Biochemist: How does a binder grip a helix that carries a charged glutamate right beside greasy leucine and isoleucine side chains? It has to cover the hydrocarbon while leaving the carboxylate with hydrogen-bond partners. That is the problem on this YCII-related domain-containing protein from unclassified Armatimonadota.

The target sequence is: MTHGAWYSIFLPFRYNDGTPVEESKFAGVRRPLMERFGGMTEVGEPEGPVQGSWSGFGYTQTERMTIFAVFAEDINSARSFLEEQKLIWKSAQWFDQEVVFVTETPVEVL

The starting nanobody, numbered sequentially, is: DVQLVESGGGLVQPGGSLRLSCAASESTLSLYNVAWYRQGPGEQRELVAVITTDDNPAYADSVKGRFTISRDNAKNMVYLLMSNLRPEDTAVYYCNRGGIPPWGQGTQVTVSS

Folding the sequences together gives this model.
């Protein structure tokens, strides 16, 4: 039984102006995650059914998303790494987002 | 595990500038994303800036427009140029690769009149 955390990372397929995010940027997300965590699960396609919906300020927003999921045993180190990646991914040179949503779920792996 | 060495801190007036340096003797910094963090008294360590292997910088909102992270691969150095410093920037500053221990001793920046 292995204690750790499962991380889910939500990134959009389109920029805020609706233009598609280049595949090279998704490759740039995958590589650091594979190197750091040794593996990942990726769900979603640009035209697929995976969507995120949020409510706020009187309306609901919906956009197509990919989800990257990784596992880590060393939670403190993983948090620092993912905070660095979030800052990179938020930037105008990457996904140009105000927020990049990342969740942490404690788990026991059987 | 490779420790990075921070330097360049000091006492500075509000509105002043400092340049911090991040050095490694046993690793090639150009192969890694490198980040600066800071920790004030009684606070948790917080991310300030990161520079990618492709020299693309990203900044925490609190320092955007005032701080500049850069890399000099010929000298194997990463820098943090801090401008328009405020008292709330007072902290021990650390550089690190991906949040991986060990952390260095850091370099103290104190912004006070």
């Amino acid at each position: 039984m292995t204690h750790g955390a499962w991380y889910s990372i939500f990134l959009p397929f389109r920029y805020n102006d609706g233009t598609p995010v280049e595949e090279s940027k998704f490759a740039g997300v995958r590589r650091p995650l594979m190197e750091r965590f040794g593996g990942m699960t990726e769900v979603g396609e640009p035209e697929g059914p995976v969507q995120g919906s949020w409510s706020g300020f009187g309306y609901t927003q919906t956009e197509r998303m990919t989800i990257f999921a990784v596992f880590a045993e060393d939670i403190n180190s993983a948090r620092s790494f993912l905070e660095e990646q979030k800052l990179i991914w938020k930037s105008a040179q990457w996904f140009d987002q105000e927020v990049v949503f990342v969740t942490e779920t404690p788990v026991e792996v059987l | 595990d490779v420790q990075l060495v921070e330097s360049g801190g000091g006492l500075v007036q509000p509105g002043g500038s400092l340049r911090l340096s991040c050095a490694a003797s046993e690793s090639t910094l150009s192969l890694y994303n490198v980040a600066w963090y800071r920790q004030g008294p009684g606070e948790q360590r917080e991310l300030v800036a990161v520079i990618t292997t492709d020299d693309n910088p990203a900044y925490a909102d609190s320092v955007k427009g005032r701080f500049t992270i850069s890399r000099d691969n010929a000298k194997n150095m990463v820098y943090l140029l801090m401008s328009n410093l405020r008292p709330e920037d007072t902290a021990v500053y650390y550089c690190n690769r991906g949040g991986i221990p060990p952390w260095g001793q850091g370099t103290q920046v104190t912004v006070s009149s």

Structural biologist: All the structures and outcomes here are computed, and none has been checked by experiment. The binder surrounds target Glu84 with Ala35, Tyr37, Leu47 and the backbone of Gly98 and Gly99. Its Leu47, Val50, Thr52 and Ala58 cover the patch formed by target Leu87 and Ile88.

Biochemist: The first trial is Asn56→Trp + Gly99→Gln. What do those binder positions do?

Structural biologist: Asn56 in CDR2 rests against target Gln93, and the backbone of Gly99 in CDR3 hydrogen-bonds to target Ser77 and Glu84. Predicted binding is weaker. The variant cannot be placed reliably, so contacts offer no explanation, and the starting design remains the incumbent, our best so far.

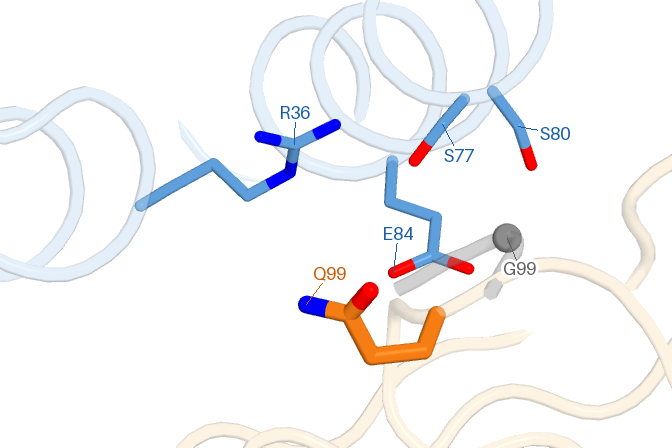
Gly99→Gln, with the old residue gray, the new one orange, and target Arg36, Ser77, Ser80 and Glu84 blue. Here and below, any dashes link polar atoms that lie close in one sampled model; a bond that most other predictions lack is treated as absent in the text.

Biochemist: What about Tyr59→Arg + Asn96→Tyr?

Structural biologist: Tyr59 in CDR2 grazes target Leu87, and Asn96 in CDR3 grazes target Glu84. The pair is expected to reduce affinity. No dependable arrangement emerges, and either mutation could be responsible.

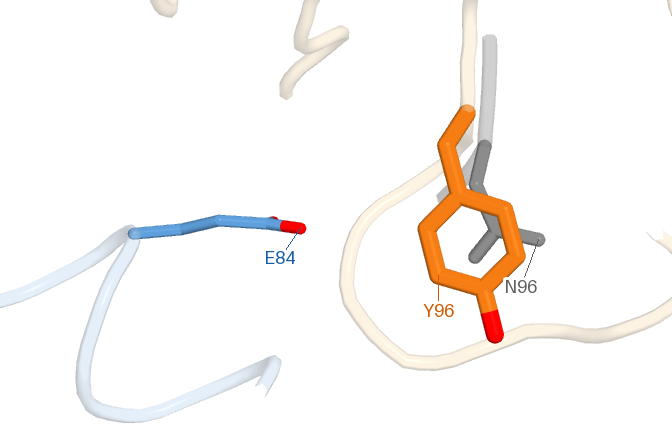
Asn96→Tyr beside target Glu84.

Biochemist: And Tyr59→Gln + Gly98→Arg?

Structural biologist: Tyr59 has only that light contact, whereas the Gly98 backbone hydrogen-bonds to target Arg36 and Glu84. This is expected to be a much weaker binder, with no clear docking position. Arginine might crowd the loop or repel target Arg36, though its effect is not isolated.

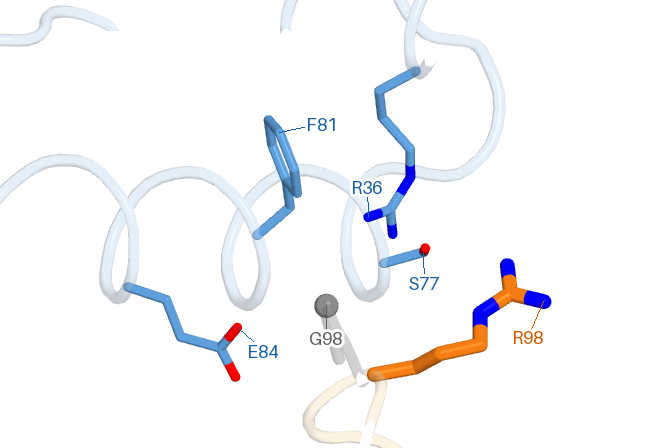
Gly98→Arg with target Arg36, Ser77, Phe81 and Glu84.

Biochemist: How does Asp55→Gly + Asn56→His fare in CDR2?

Structural biologist: Asp55 makes no lasting target contact, and Asn56 lies against target Gln93. The pair is expected to enhance affinity and becomes the incumbent. His56 keeps the packing and adds a hydrogen bond to Gln93, while Gly55 stays unengaged. That bond may help, but so might removing a charge or loosening the loop at 55.

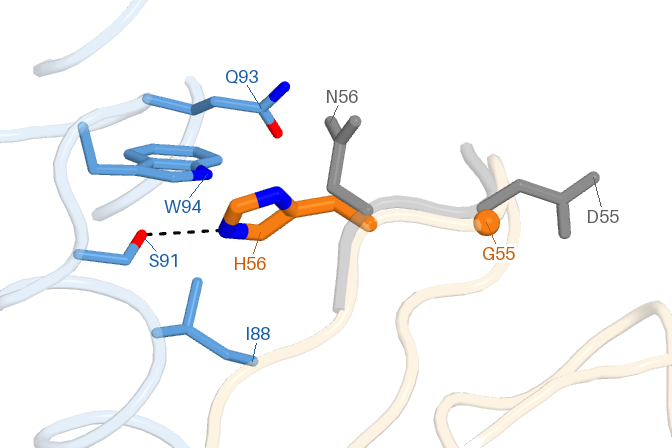
Asp55→Gly + Asn56→His with target Ile88, Ser91, Gln93 and Trp94.

Biochemist: On that background, what does Asn33→Leu + Gly99→Tyr do?

Structural biologist: Asn33 in CDR1 brushes target Gln85 and Ile88, while Gly99 bonds to target Ser77 and Glu84. Predicted binding is far weaker, and the complex is uncertain. An aromatic ring may not fit where the backbone approaches so closely, although Leu33 could contribute.

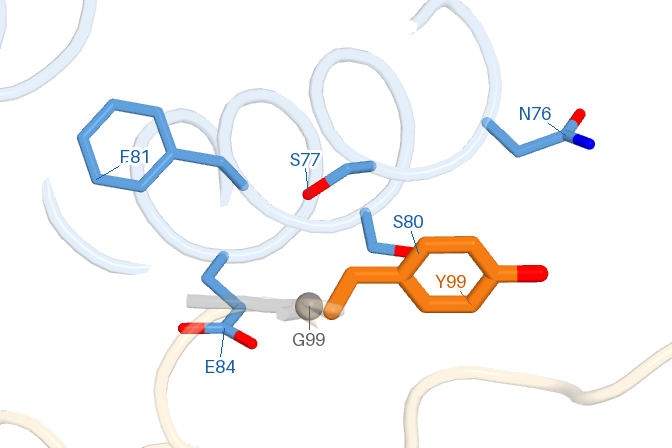
Gly99→Tyr, overlaid on the earlier design's pose, with target Ser77, Ser80, Phe81 and Glu84.

Biochemist: What happens with Arg97→Phe alone?

Structural biologist: Arg97 in CDR3 only just reaches target Glu84. The mutation is expected to reduce affinity. Phe97 remains equally peripheral, and binder Gly98 gains a backbone-to-backbone hydrogen bond with target Phe81. Perhaps losing a positive charge near the glutamate costs more than that bond returns.

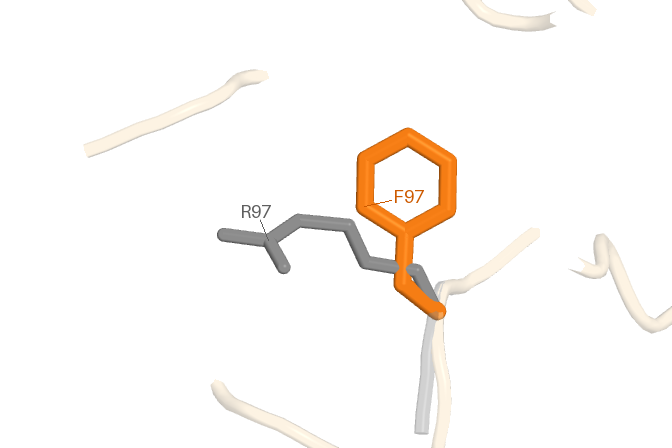
Arg97→Phe, with no target residue near enough to draw.

Biochemist: Next is His56→Tyr + Gly98→Asp.

Structural biologist: His56 packs and hydrogen-bonds with target Gln93, and in this incumbent the Gly98 backbone bonds to target Glu84. Predicted binding is weaker. Tyr56 keeps only the packing. The Asp98 backbone bonds to target Arg36 instead, its carboxylate sits near Glu84, and binder Tyr37 loses its packing against target Ser80. Charge repulsion and lost bonds are both plausible costs.

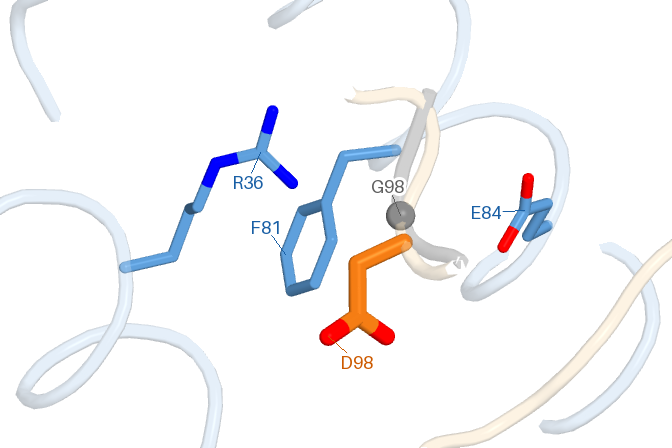
Gly98→Asp among target Arg36, Phe81 and Glu84.

Biochemist: And Tyr59→Lys + Gly98→Asn?

Structural biologist: Tyr59 skims target Leu87, and Gly98 bonds to target Glu84. The variant is expected to be a weaker binder. Lys59 still skims Leu87, while Asn98 trades the Glu84 bond for a backbone bond to target Arg36 and contact with Phe81. Binder Tyr37 stops packing against target Ser80, and Gly99 loses target Ser77, suggesting that the loop shifts.

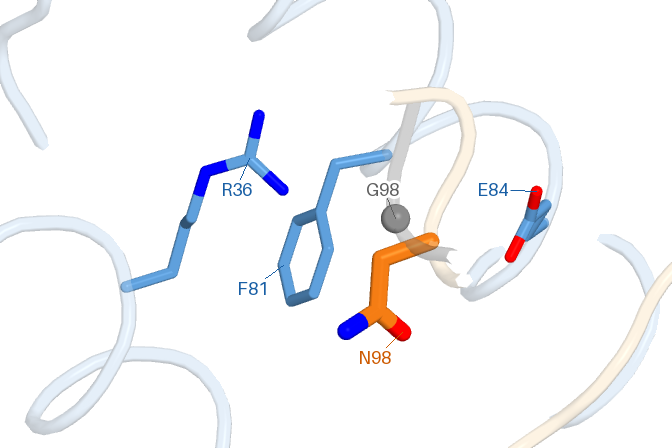
Gly98→Asn with target Arg36, Phe81 and Glu84.

Biochemist: What comes of His56→Trp + Gly99→Leu?

Structural biologist: Both original residues make hydrogen bonds, His56 to target Gln93 and Gly99 to target Ser77 and Glu84. The pair is expected to reduce affinity sharply. There is no trustworthy geometry to inspect, though added bulk at either site could obstruct the approach.

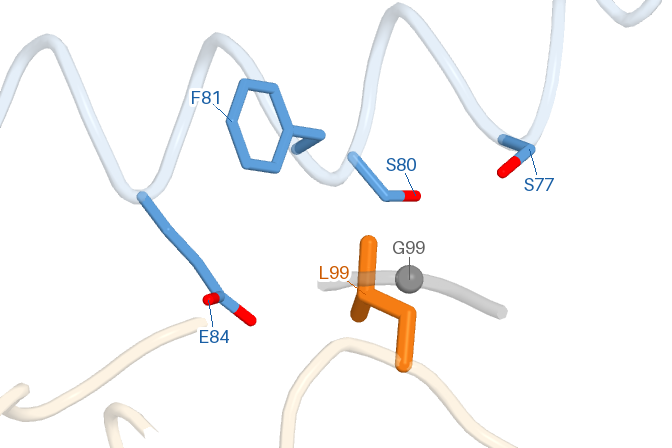
Gly99→Leu near target Ser77, Ser80, Phe81 and Glu84.

Biochemist: What does Gly98→Asn do by itself?

Structural biologist: It replaces a glycine whose backbone bonds to target Glu84, and predicted binding is weaker. Asn98 leans on target Phe81, but the Glu84 bond disappears, as do Tyr37's packing with target Ser80 and Gly99's bond to target Ser77. This mutation alone is enough for those losses, probably because even a neutral side chain displaces the loop.

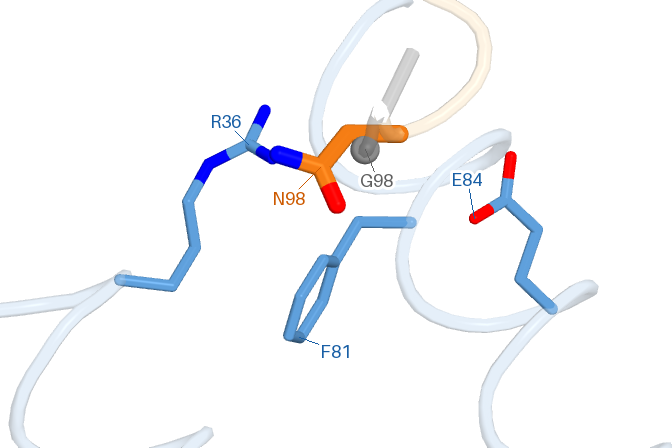
Gly98→Asn alongside target Arg36, Phe81 and Glu84.

Biochemist: Suppose both glycines change, with Gly98→Arg + Gly99→Asp?

Structural biologist: Both backbones bond to target Glu84, and Gly99 also reaches target Ser77. A far weaker binder is expected, and its placement is unresolved. The loop may need glycine's small size and unusual backbone angles, and Asp99 could also repel Glu84.

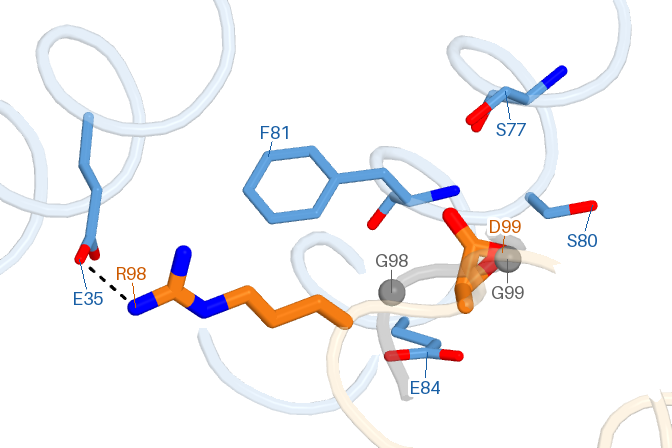
Gly98→Arg + Gly99→Asp with target Glu35, Ser77, Ser80, Phe81 and Glu84.

Biochemist: Further along CDR3, what about Pro101→Asn?

Structural biologist: Pro101 makes glancing contact with target Ser77. Predicted binding is stronger, so Asn101 joins Gly55 and His56 in the incumbent. The contacts do not explain this: Asn101 has no persistent target partner, and binder Gly99 loses its bond to target Glu84. Removing proline's ring constraint may let the loop settle more comfortably.

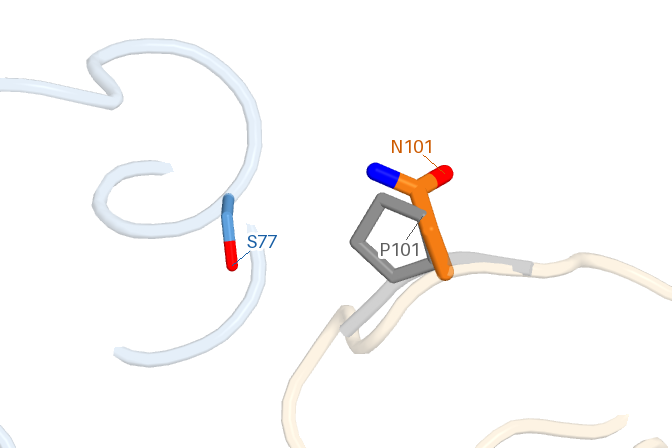
Pro101→Asn beside target Ser77.

Biochemist: How does Asn33→Lys compare with that incumbent?

Structural biologist: Asn33 lightly contacts target Gln85 and Ile88. Lysine is expected to reduce affinity, even though it forms a salt bridge with target Glu84 and packs against Phe81 and Gln85. Stripping water from the lysine may cost more than pairing with an already hydrogen-bonded glutamate repays.

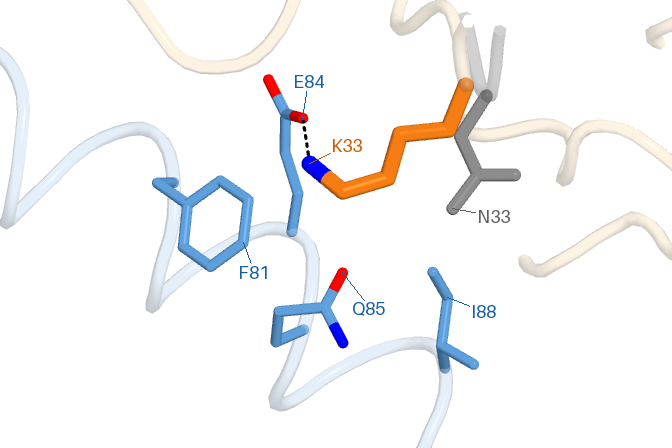
Asn33→Lys with target Phe81, Glu84, Gln85 and Ile88.

Biochemist: And His56→Ile?

Structural biologist: In the current incumbent, His56 touches target Gln93 without the hydrogen bond. Predicted binding is about the same, and histidine stays. Ile56 also rests against Gln93, so this contact apparently does not require a ring.

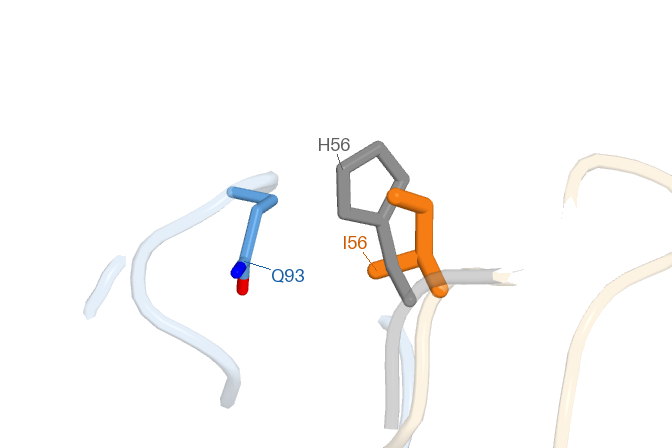
His56→Ile next to target Gln93.

Biochemist: What does Ala35→Arg do in CDR1?

Structural biologist: Ala35 sits directly against target Glu84. The mutation is expected to reduce affinity greatly, and no convincing complex emerges. Opposite charges might seem a good match, but a space suited to a methyl group probably cannot hold arginine.

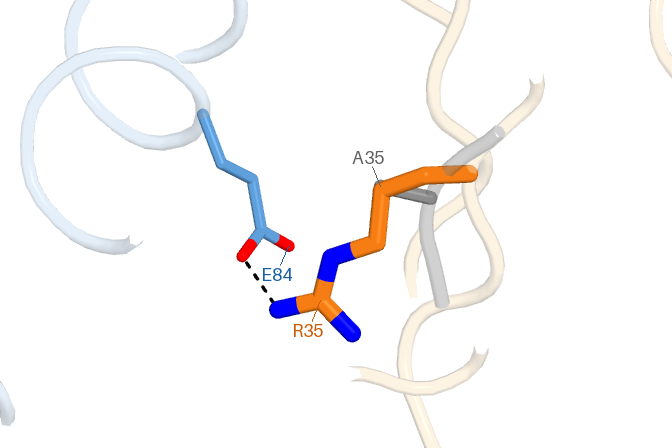
Ala35→Arg beside target Glu84.

Biochemist: How about His56→Gln + Gly98→Asn?

Structural biologist: His56 contacts target Gln93, and Gly98 bonds to target Glu84. This is expected to be a weaker binder. Gln56 retains the contact and adds hydrogen bonds to target Ser91 and Trp94. Asn98 again exchanges Glu84 for target Phe81, while Gly99 switches its bond from target Ser77 to Glu84. Given its earlier result alone, Asn98 is the likelier cause.

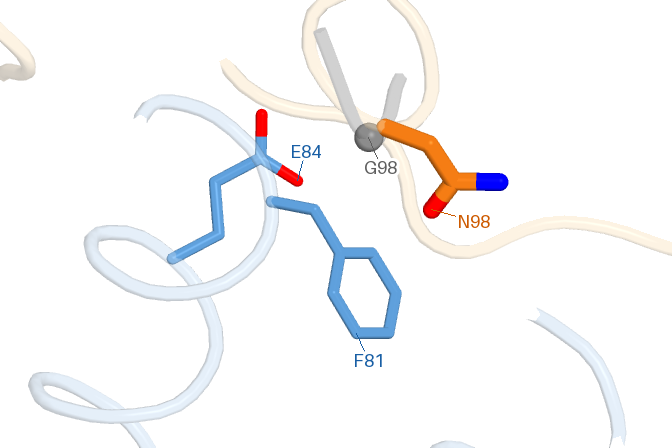
Gly98→Asn with target Phe81 and Glu84.

Biochemist: What follows from His56→Thr?

Structural biologist: The histidine's partner is still target Gln93. Expected affinity is essentially unchanged, and the incumbent stands. Thr56 preserves the packing, which suggests that a small polar side chain serves here too.

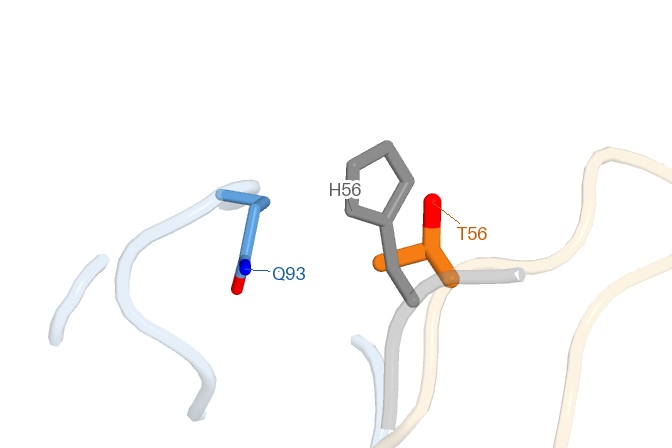
His56→Thr against target Gln93.

Biochemist: And Tyr59→Phe + Gly99→Leu?

Structural biologist: Tyr59 grazes target Leu87, and the Gly99 backbone now bonds only to target Ser77. Predicted binding is much weaker, with no reliable orientation. Phenylalanine merely removes a hydroxyl, so I suspect crowding by Leu99, but the pair cannot establish that.

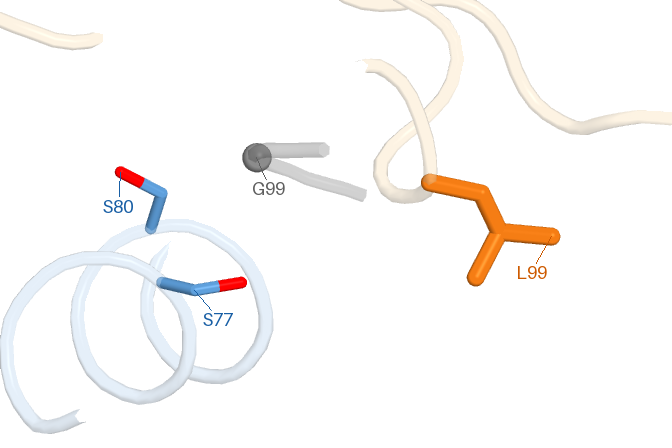
Gly99→Leu, overlaid on the earlier design's pose, with target Ser77 and Ser80.

Biochemist: What about Val50→His in CDR2?

Structural biologist: Val50 nestles against target Leu87 and Ile88. The variant is expected to be a far weaker binder. Its contacts cannot be assigned with confidence, but a larger, polar ring probably suits this hydrocarbon patch poorly.

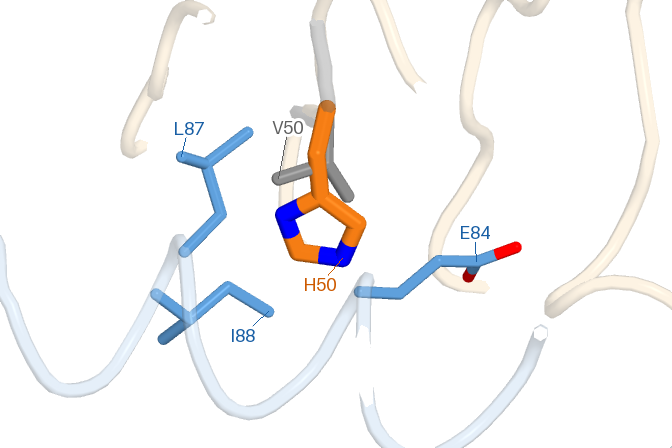
Val50→His, overlaid on the earlier design's pose, with target Glu84, Leu87 and Ile88.

Biochemist: Which design comes out best overall?

Structural biologist: The one carrying Asp55→Gly + Asn56→His + Pro101→Asn. Its predicted binding is far stronger than the starting design's, with moderate confidence in the modelled interface.

Its sequence is: DVQLVESGGGLVQPGGSLRLSCAASESTLSLYNVAWYRQGPGEQRELVAVITTDGHPAYADSVKGRFTISRDNAKNMVYLLMSNLRPEDTAVYYCNRGGINPWGQGTQVTVSS

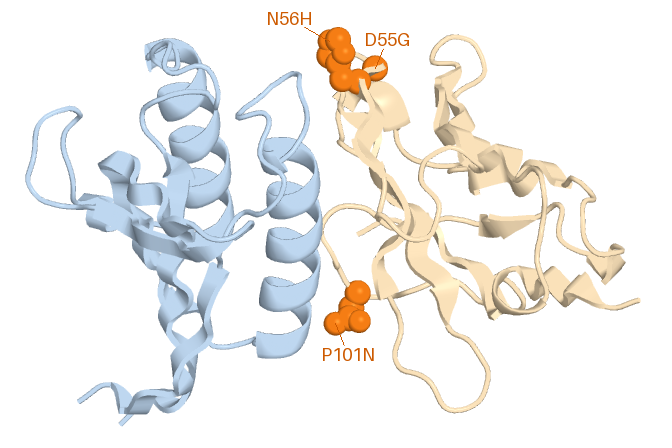
The whole final complex, with the target pale blue, the binder pale orange, and side chains that differ from the start as orange spheres.

Biochemist: So what does this target want from a binder?

Structural biologist: The predictions favor meeting target Glu84 with small residues and neutral hydrogen-bond donors. Binder Ala35 fits against it, the Gly98 backbone bonds to it, and framework Tyr37 bonds to both Glu84 and the backbone of target Ser80. The Gly99 backbone holds target Ser77. Both glycines look worth keeping, although only position 98 is mutated alone.

They also favor compact, largely nonpolar packing next door: binder Leu47 against target Glu83, Glu84 and Leu87, and binder Val50, Thr52 and Ala58 over target Leu87 and Ile88. Binder position 56 is more forgiving, with histidine, isoleucine and threonine serving similarly against target Gln93. Gly55, which arrives together with His56, and Asn101 belong to the favored design without steady target contacts.

The predictions argue against side chains on those CDR3 glycines, arginine at 35, histidine at 50, phenylalanine at 97 and lysine at 33. Even a new salt bridge or extra hydrogen bonds can accompany weaker predicted binding, so preserving the close fit around target Glu84 comes first.